The target is molybdenum cofactor guanylyltransferase from Pseudomonadota, and the binder is a 114-residue nanobody. Both chains are numbered sequentially, without an antibody numbering scheme. All structures here are generated by a model, and the effects on binding are predicted from them rather than measured.

Target sequence: MNSRRKLPVTAVILAGGRATRMGGTDKGLVELCGRPMIEHVLAALEPQVEHMVINANRNLERYAAFGRPVVTDADGAFLGPLAGLSAGLGAATTDLVLTVPCDCPLLVPDLAHRLHAAMQQQDAEIAVPFDGERLQPVFALVQRKLADSLAAYLAAGDRKIDLWFARHRLARVDFSDCPENFVNVNDPAERSALEARLMAGDPGA

Starting binder: QVQLQESGGGLVQAGGSLRLSCAASGSISRITSMGWYRQAPGKQREFVAISYYSLTLYAGSVKGRFTISRDNAKNTVYLQMNSLEPEDTAVYYCNVKRGKGRYWGQGTQVTVSA

Modelled complex:
């Protein structure tokens, strides 16, 4: 199980969204268990993928300190996850790119492998997890060859991720067995509750 | 059923180091957390450190001195204990969570002499 090889994939950790909702605090830099949120995401992805880049549009020096390349959106505006994916597709040298949010610190260790297997089995160009209730489009495994399709879509002024996915062969990948993969841990009460449960030896949500 | 085998305890002088190991075997698929707790004579069991997915967390009293690490291929958790002091003397217990089940090792004695 845990001896799976790293996939030839570039992961793009999406830290480029608007961060002002937490009083100007960048969600990727909020601490959980004494470490910045993005550090937990990087640690979870390290054994799964060969390359990682951080997509950020502010706090660039702080993000660079994590030891991974930092890429910005093409026009520097906070235009949603497709802009971060487009920046990642441009920076990647691998045939596959995986986007992941910076605020989901409980990533499962087989995330990339499950998406990749389904992409191959279904002959898909994009693989996206389904959590049992909805698709989770910010966790997307995407073929790099779609870079021009995405660039044209964004150049036309379009931003809707589900409409861009609909232009391509999409695999919906069942992740209903691991809902914790998709939990955002960003409000102080949620962080404190998780830390307390871990200390008690009851880490369930 | 999960079986836990702890090792690495012993007697050490203050300022010294020990490395504890806990290997899980049996029905070990999908273990989500592995951690360490300790109990000194006449005291309640207390949290030391836990590894839950990619998260790590330490008790304040050991932070900076102890390091938890995990080898998921071997289903083994380690506790590197540096700068040991007499107040670290306790039986150290491994704990593992698999699904709703929580499993404890038999404990390994750590004794730190002045």
């Amino acid at each position: 199980m845990n001896s799976r090889r790293k996939l030839p994939v570039t992961a793009v950790i999406l830290a480029g969204g608007r961060a002002t909702r937490m009083g100007g605090t960048d969600k990727g830099l909020v601490e959980l268990c004494g470490r910045p949120m993005i550090e937990h995401v990087l640690a979870a992805l390290e054994p799964q993928v060969e390359h990682m880049v951080i997509n950020a549009n502010r706090n660039l020096e702080r993000y660079a300190a994590f030891g991974r390349p930092v890429v910005t959106d093409a026009d520097g505006a906070f235009l949603g996850p497709l802009a971060g994916l487009s920046a990642g597709l441009g920076a990647a040298t691998t045939d596959l790119v995986l986007t992941v949010p910076c605020d989901c610190p409980l990533l499962v260790p087989d995330l990339a492998h499950r998406l990749h297997a389904a992409m191959q089995q279904q002959d898909a160009e994009i693989a996206v997890p389904f959590d049992g209730e909805r698709l989770q489009p910010v966790f997307a495994l995407v073929q790099r060859k779609l870079a021009d399709s995405l660039a044209a879509y964004l150049a036309a002024g379009d931003r809707k991720i589900d409409l861009w996915f609909a232009r391509h062969r999409l695999a919906r990948v069942d992740f209903s067995d691991c809902p914790e993969n998709f939990v955002n841990v960003n409000d102080p009460a949620e962080r404190s509750a998780l830390e307390a449960r871990l200390m008690a030896g009851d880490p369930g949500a | 059923q999960v079986q836990l085998q702890e090792s690495g305890g012993g007697l050490v002088q203050a300022g010294g180091s020990l490395r504890l190991s806990c290997a899980a075997s049996g029905s070990i698929s999908r273990i989500t957390s592995m951690g360490w707790y300790r109990q000194a004579p006449g005291k309640q069991r207390e949290f030391v450190a836990i590894s839950y997915y990619s998260l790590t967390l330490y008790a304040g009293s050991v932070k900076g001195r102890f390091t938890i690490s995990r080898d998921n291929a071997k289903n083994t958790v380690y506790l590197q204990m540096n700068s040991l002091e007499p107040e670290d003397t306790a039986v150290y217990y491994c704990n593992v969570k698999r699904g709703k089940g929580r499993y404890w090792g038999q404990g390994t004695q750590v004794t730190v002499s002045a």

The site combines helical target residues, including His40, Ala43, Leu198 and Met199, with loops around Cys33, Leu106 and Gly201. The binder's CDR2 loop lies across the helices and the first two loops, while its framework Tyr37 and CDR3 meet the backbone near target Gly201. Each mutant is made from the running best, initially the starting binder, and compared with it.

Q: Binder Tyr53 packs against target Pro109 and hydrogen-bonds to Glu180. Binder Ser54 bonds to the backbone of target His40 and Pro105, beside Ala43 and Ala44. Is Y53G/S54A predicted to bind worse than the running best?

A: No, it is about equivalent, and the running best stays. Gly53 makes no steady contact, and Ala54 only grazes the target. New contacts may compensate, including a salt bridge from binder Arg30 to target Asp110.

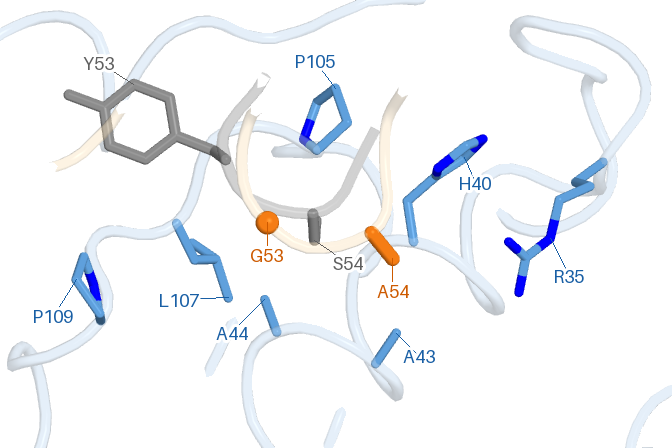
Y53G/S54A near target His40, Ala43, Pro105 and Pro109, with old side chains gray, new ones orange and target residues blue. Throughout, dashed lines are the polar contacts of just the one model drawn; the discussion ignores those that don't recur across predictions.

Q: Binder Arg30, in CDR1, brushes target Asp177. In CDR2, Ile50 rests on target Leu198, and Tyr52 on target Leu106, Leu198 and Pro203. Would R30I/I50E/Y52R disrupt modelled binding?

A: Yes, predicted binding is worse, and the model cannot place the mutant reliably. Putting two charges against a leucine patch is a plausible cause, though the mutations are not tested separately.

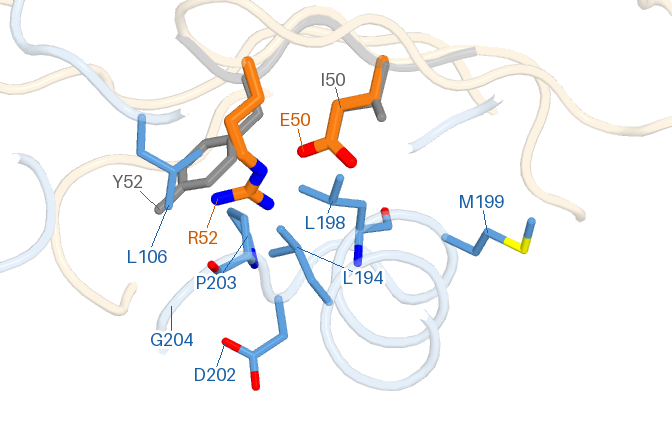
I50E and Y52R near target Leu106, Leu198 and Pro203.

Q: Binder Thr32, in CDR1, has no steady contact, while Arg102, in CDR3, bonds to the backbone of target Ala200 and Gly201. What would you expect from T32S/R102S?

A: Expect stronger binding, probably, and this becomes the running best. Ser32 just reaches target Glu180. Ser102 bonds to the backbone of target Gly201 and to Asp202, and packs against Pro203. Binder Tyr37 gains backbone bonds to target Met199 and Ala200, suggesting that the shorter serine lets this loop settle closer, although either mutation could contribute.

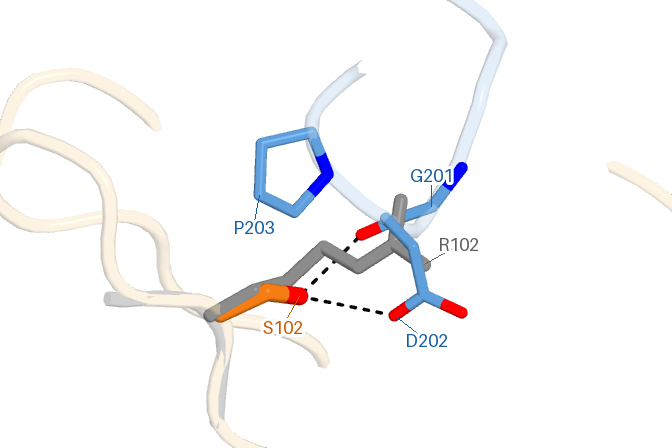
R102S beside target Gly201, Asp202 and Pro203.

Q: Binder Ile50 now only skims target Leu198, and Gly101, in CDR3, has no steady contact. In which direction does I50V/G101D move predicted binding?

A: Upward, and both mutations are carried forward. Val50 packs against target Leu198, while Asp101 makes no lasting contact and binder Leu55 loses touch with target Leu32. Valine may fit the space better, but an indirect effect of Asp101 is also possible.

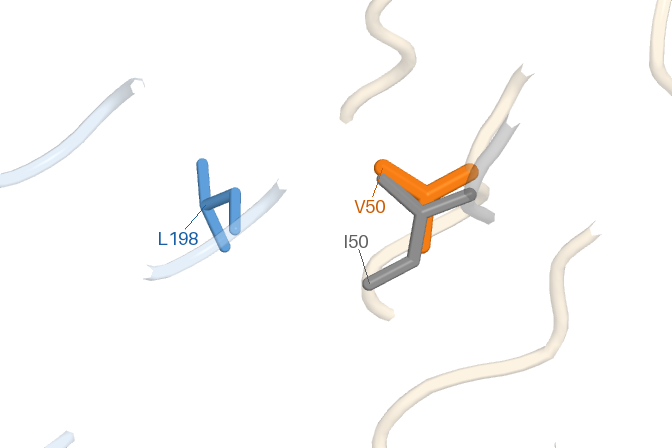
I50V beside target Leu198.

Q: Binder Tyr53 now lies on target Val108 and Pro109, binder Leu57 on target Cys33, Glu195 and Met199, and binder Ser102 bonds to the backbone of target Gly201. Claim: Y53F/L57N/S102R and the running best are predicted to bind about equally. True or false?

A: False; the mutant fares far worse, with no dependable binding geometry. Polar asparagine may poorly replace a leucine packed between sulfur-containing side chains. The mutant also drops a hydroxyl and undoes R102S, so the blame is uncertain.

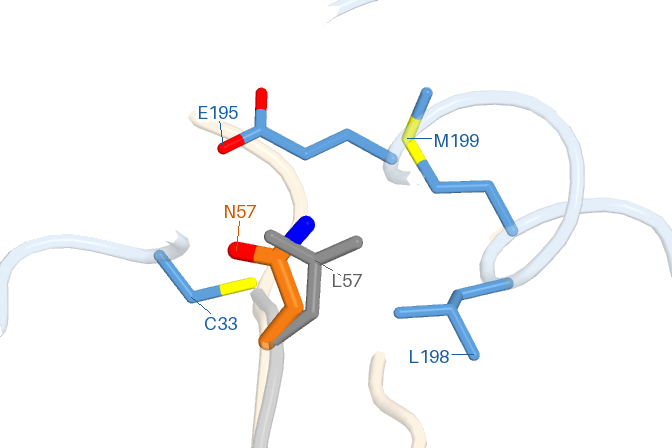
L57N near target Cys33, Glu195 and Met199.

Q: Binder Val50 packs against target Leu198, and binder Ser102 holds the backbone of target Gly201. In the model, is V50A/S102Y a stronger binder than the running best, or a weaker one?

A: A much weaker one, with no convincing placement. Alanine may leave a gap at the leucine, and a rigid tyrosine ring may crowd the target loop.

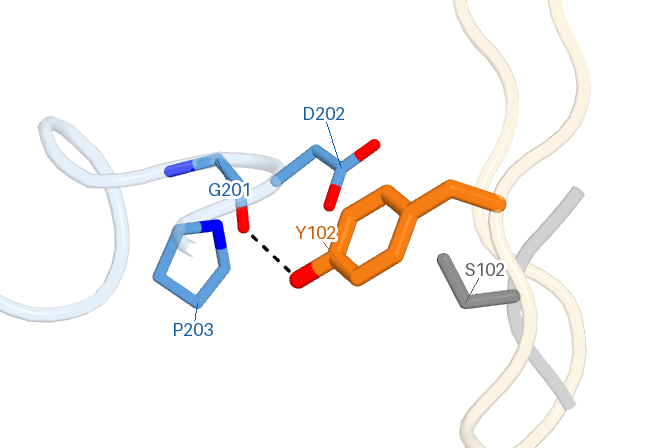
S102Y near target Gly201, Asp202 and Pro203.

Q: Binder Val50 and Ser102 still meet target Leu198 and Gly201, respectively, while binder Gly99, in CDR3, has no steady partner. Is V50I/G99R/S102E predicted to bind worse than the running best?

A: Yes, far worse. Ile50 still packs against target Leu198, and Arg99 finds no partner. Glu102 loses the serine's backbone bond, and binder Tyr37 loses its bond to target Met199. A negative charge near target Asp202 and the backbone carbonyls is a likely, though unisolated, cause.

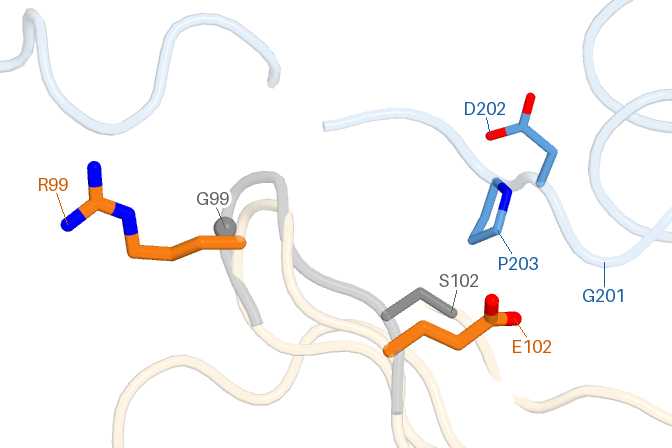
G99R and S102E, with target Gly201, Asp202 and Pro203.

Q: In the binder's CDR2, Tyr53 touches target Val108 and Pro109, Ser54 touches target Ala43, and Leu55 touches target Cys33 and His40. Would Y53T/S54R/L55K disrupt modelled binding?

A: Yes, severely, and the complex becomes uncertain. Two long, positive side chains probably fit badly where a small residue and a hydrophobic one sat, especially near target Arg35.

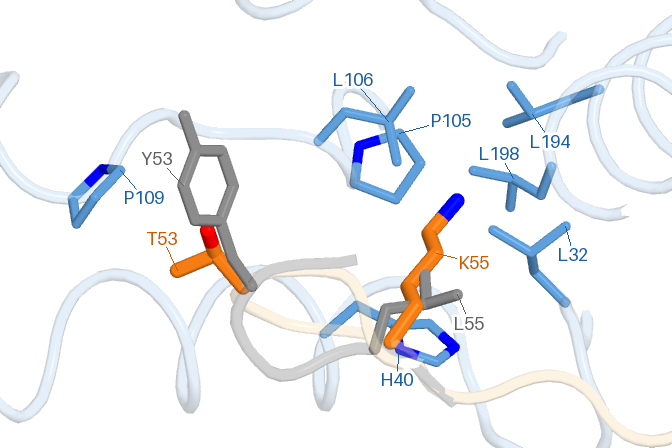
Y53T and L55K near target Leu32, His40, Leu106 and Pro109.

Q: Binder Tyr53 covers target Val108 and Pro109, and binder Leu57 sits among target Cys33, Glu195 and Met199. What would you expect from Y53K/L57F?

A: Expect much weaker binding, likely; the model settles on no trustworthy arrangement. Lysine brings charge to a nonpolar surface, and phenylalanine may be the wrong shape for the leucine's niche.

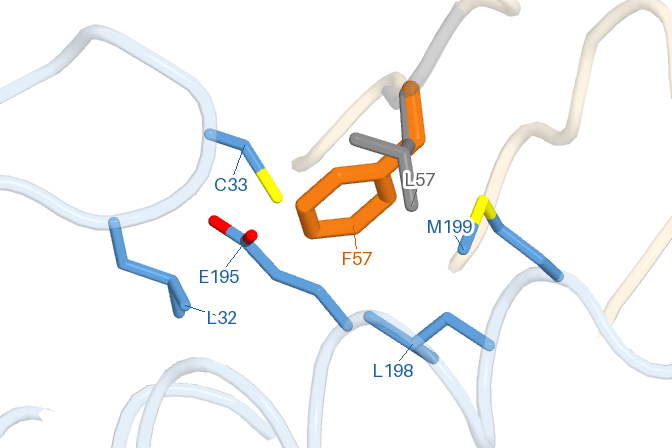
L57F near target Cys33, Glu195 and Met199.

Q: Binder Arg30 forms salt bridges with target Asp110 and Asp177, but lies near the like charge of target Arg114. Binder Tyr52 packs against target Leu106 and Leu198, and binder Lys97, in CDR3, bonds to the backbone of target Ala200. Which way does R30G/Y52F/K97R move predicted binding?

A: Sharply downward, with no reliable docking. Glycine gives up the salt bridges and offers nothing in exchange. The other two mutations look conservative, but the lost hydroxyl or the broader charged group could also matter.

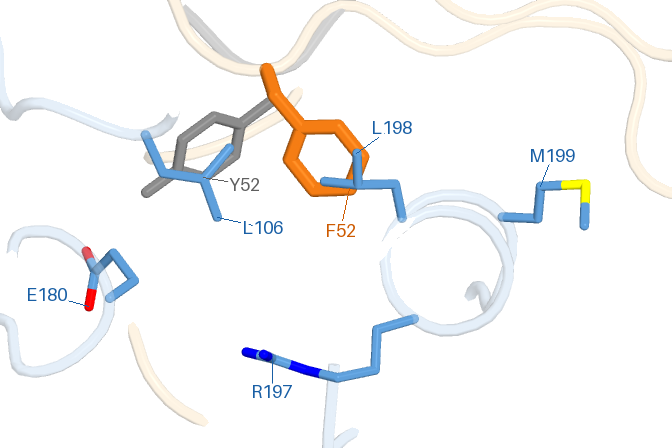
Y52F near target Leu106, Glu180 and Leu198.

Q: In CDR1, binder Ser29 and Ser33 have no steady contacts, while Arg30 pairs with target Asp110 and Asp177. Claim: S29P/R30Y/S33A and the running best are predicted to bind about equally. True or false?

A: False; the mutant does better and becomes the running best. Tyr30 takes over target Val108 and Pro109 from binder Tyr53, which now packs against target Leu106 and bonds to Glu180. Binder Tyr52 gains target Leu194. Ala33 grazes target Leu198, and Pro29 has no steady contact but may stiffen its loop. The salt bridges prove dispensable here, perhaps because aromatic packing replaces them and the repulsion from target Arg114 is gone. No single mutation can claim the gain.

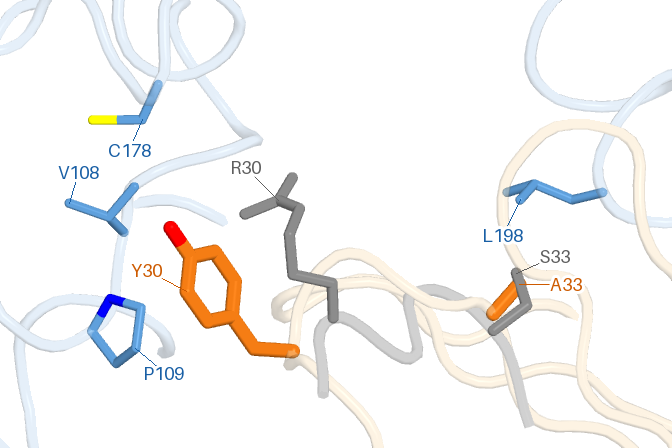
R30Y and S33A near target Val108, Pro109 and Leu198.

Q: Binder Tyr53 now packs against target Leu106 and Leu107 and bonds to Glu180. Binder Ser54 bonds to the backbone of target His40 and Pro105. Is Y53L/S54G modelled as a stronger binder than the running best, or a weaker one?

A: A far weaker one, which the model cannot position with confidence. Both hydroxyls are gone. Y53G/S54A was tolerated in the starting binder, so these bonds may matter more in the present arrangement, or glycine at 54 may loosen the loop.

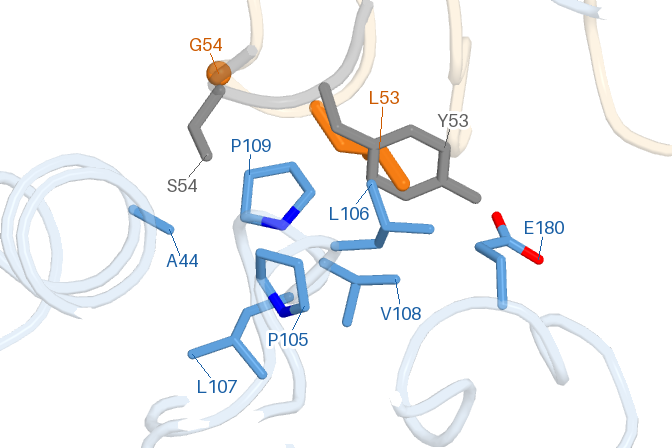
Y53L/S54G near target Ala44, Pro105, Leu106 and Glu180.

Q: Binder Leu55 packs against target Leu32, His40 and Leu106, and binder Leu57 against target Cys33, Glu195 and Met199. Is L55V/L57Y predicted to bind worse than the running best?

A: Yes, far worse, with no clear bound arrangement. Valine may fall short and tyrosine may be too bulky, suggesting that shape matters here as well as hydrophobicity.

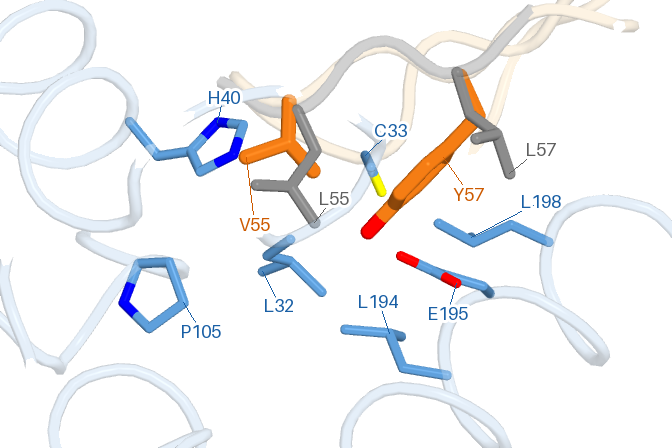
L55V/L57Y near target Leu32, Cys33, His40 and Glu195.

Q: Binder Tyr30 lies on target Val108 and Pro109, while binder Tyr53 lies on target Leu106 and Leu107 and bonds to Glu180. Would Y30L/Y53W disrupt modelled binding?

A: Yes, badly, leaving the placement in doubt. Leucine lacks the flat packing face, and tryptophan may be too large to reproduce the bond to target Glu180.

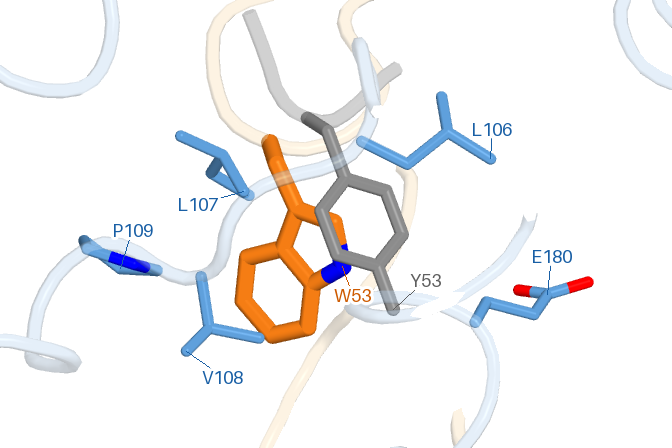
Y53W near target Leu106, Leu107 and Glu180.

Q: Binder Tyr30 rests on target Val108 and Pro109. Binder Lys97 bonds to the backbone of target Leu198 and Ala200, and binder Gly99 brushes target Pro203. What would you expect from Y30Q/K97G/G99Y?

A: Expect far weaker binding, likely, with no credible complex to inspect. Glycine cannot supply the lysine's side-chain bonds, glutamine gives up the aromatic packing, and tyrosine may crowd CDR3.

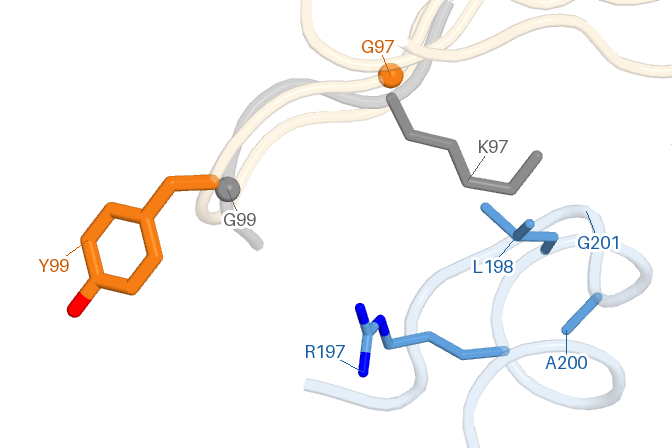
K97G and G99Y near target Leu198, Ala200 and Gly201.

The overall best carries S29P/R30Y/T32S/S33A/I50V/G101D/R102S. It is predicted to bind far better than the starting binder, with moderate confidence in its interface.

Final binder: QVQLQESGGGLVQAGGSLRLSCAASGSIPYISAMGWYRQAPGKQREFVAVSYYSLTLYAGSVKGRFTISRDNAKNTVYLQMNSLEPEDTAVYYCNVKRGKDSYWGQGTQVTVSA

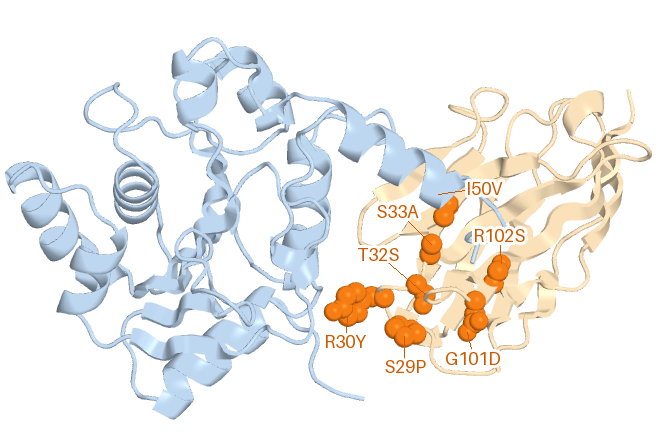
The final complex, with the target pale blue, the binder pale orange and side chains that differ from the start as orange spheres.

For this target, the predictions favor closely fitted hydrophobic packing edged with hydrogen bonds. Binder Phe47, Val50, Tyr52, Leu55 and Leu57 cover the surface formed by target Leu32, Cys33, Leu106, Leu194, Leu198 and Met199, while binder Tyr30 covers target Val108 and Pro109. The binder's Tyr52 and Tyr53 bond to target Glu180, its small Ser54 to the backbone of target His40 and Pro105, and its Thr56 to target Arg35. The exposed target backbone from Leu198 to Gly201 suits hydrogen-bond donors, supplied by binder Tyr37, Asn95, Lys97 and Ser102, with binder Ser102 and Trp104 also bonding to target Asp202.

The predictions disfavor charges in the hydrophobic patch, reshaping binder Leu55 or Leu57, removing binder Lys97, and bulky or acidic residues at binder position 102. Since every mutant combines mutations, these preferences are inferred from combinations rather than established one position at a time.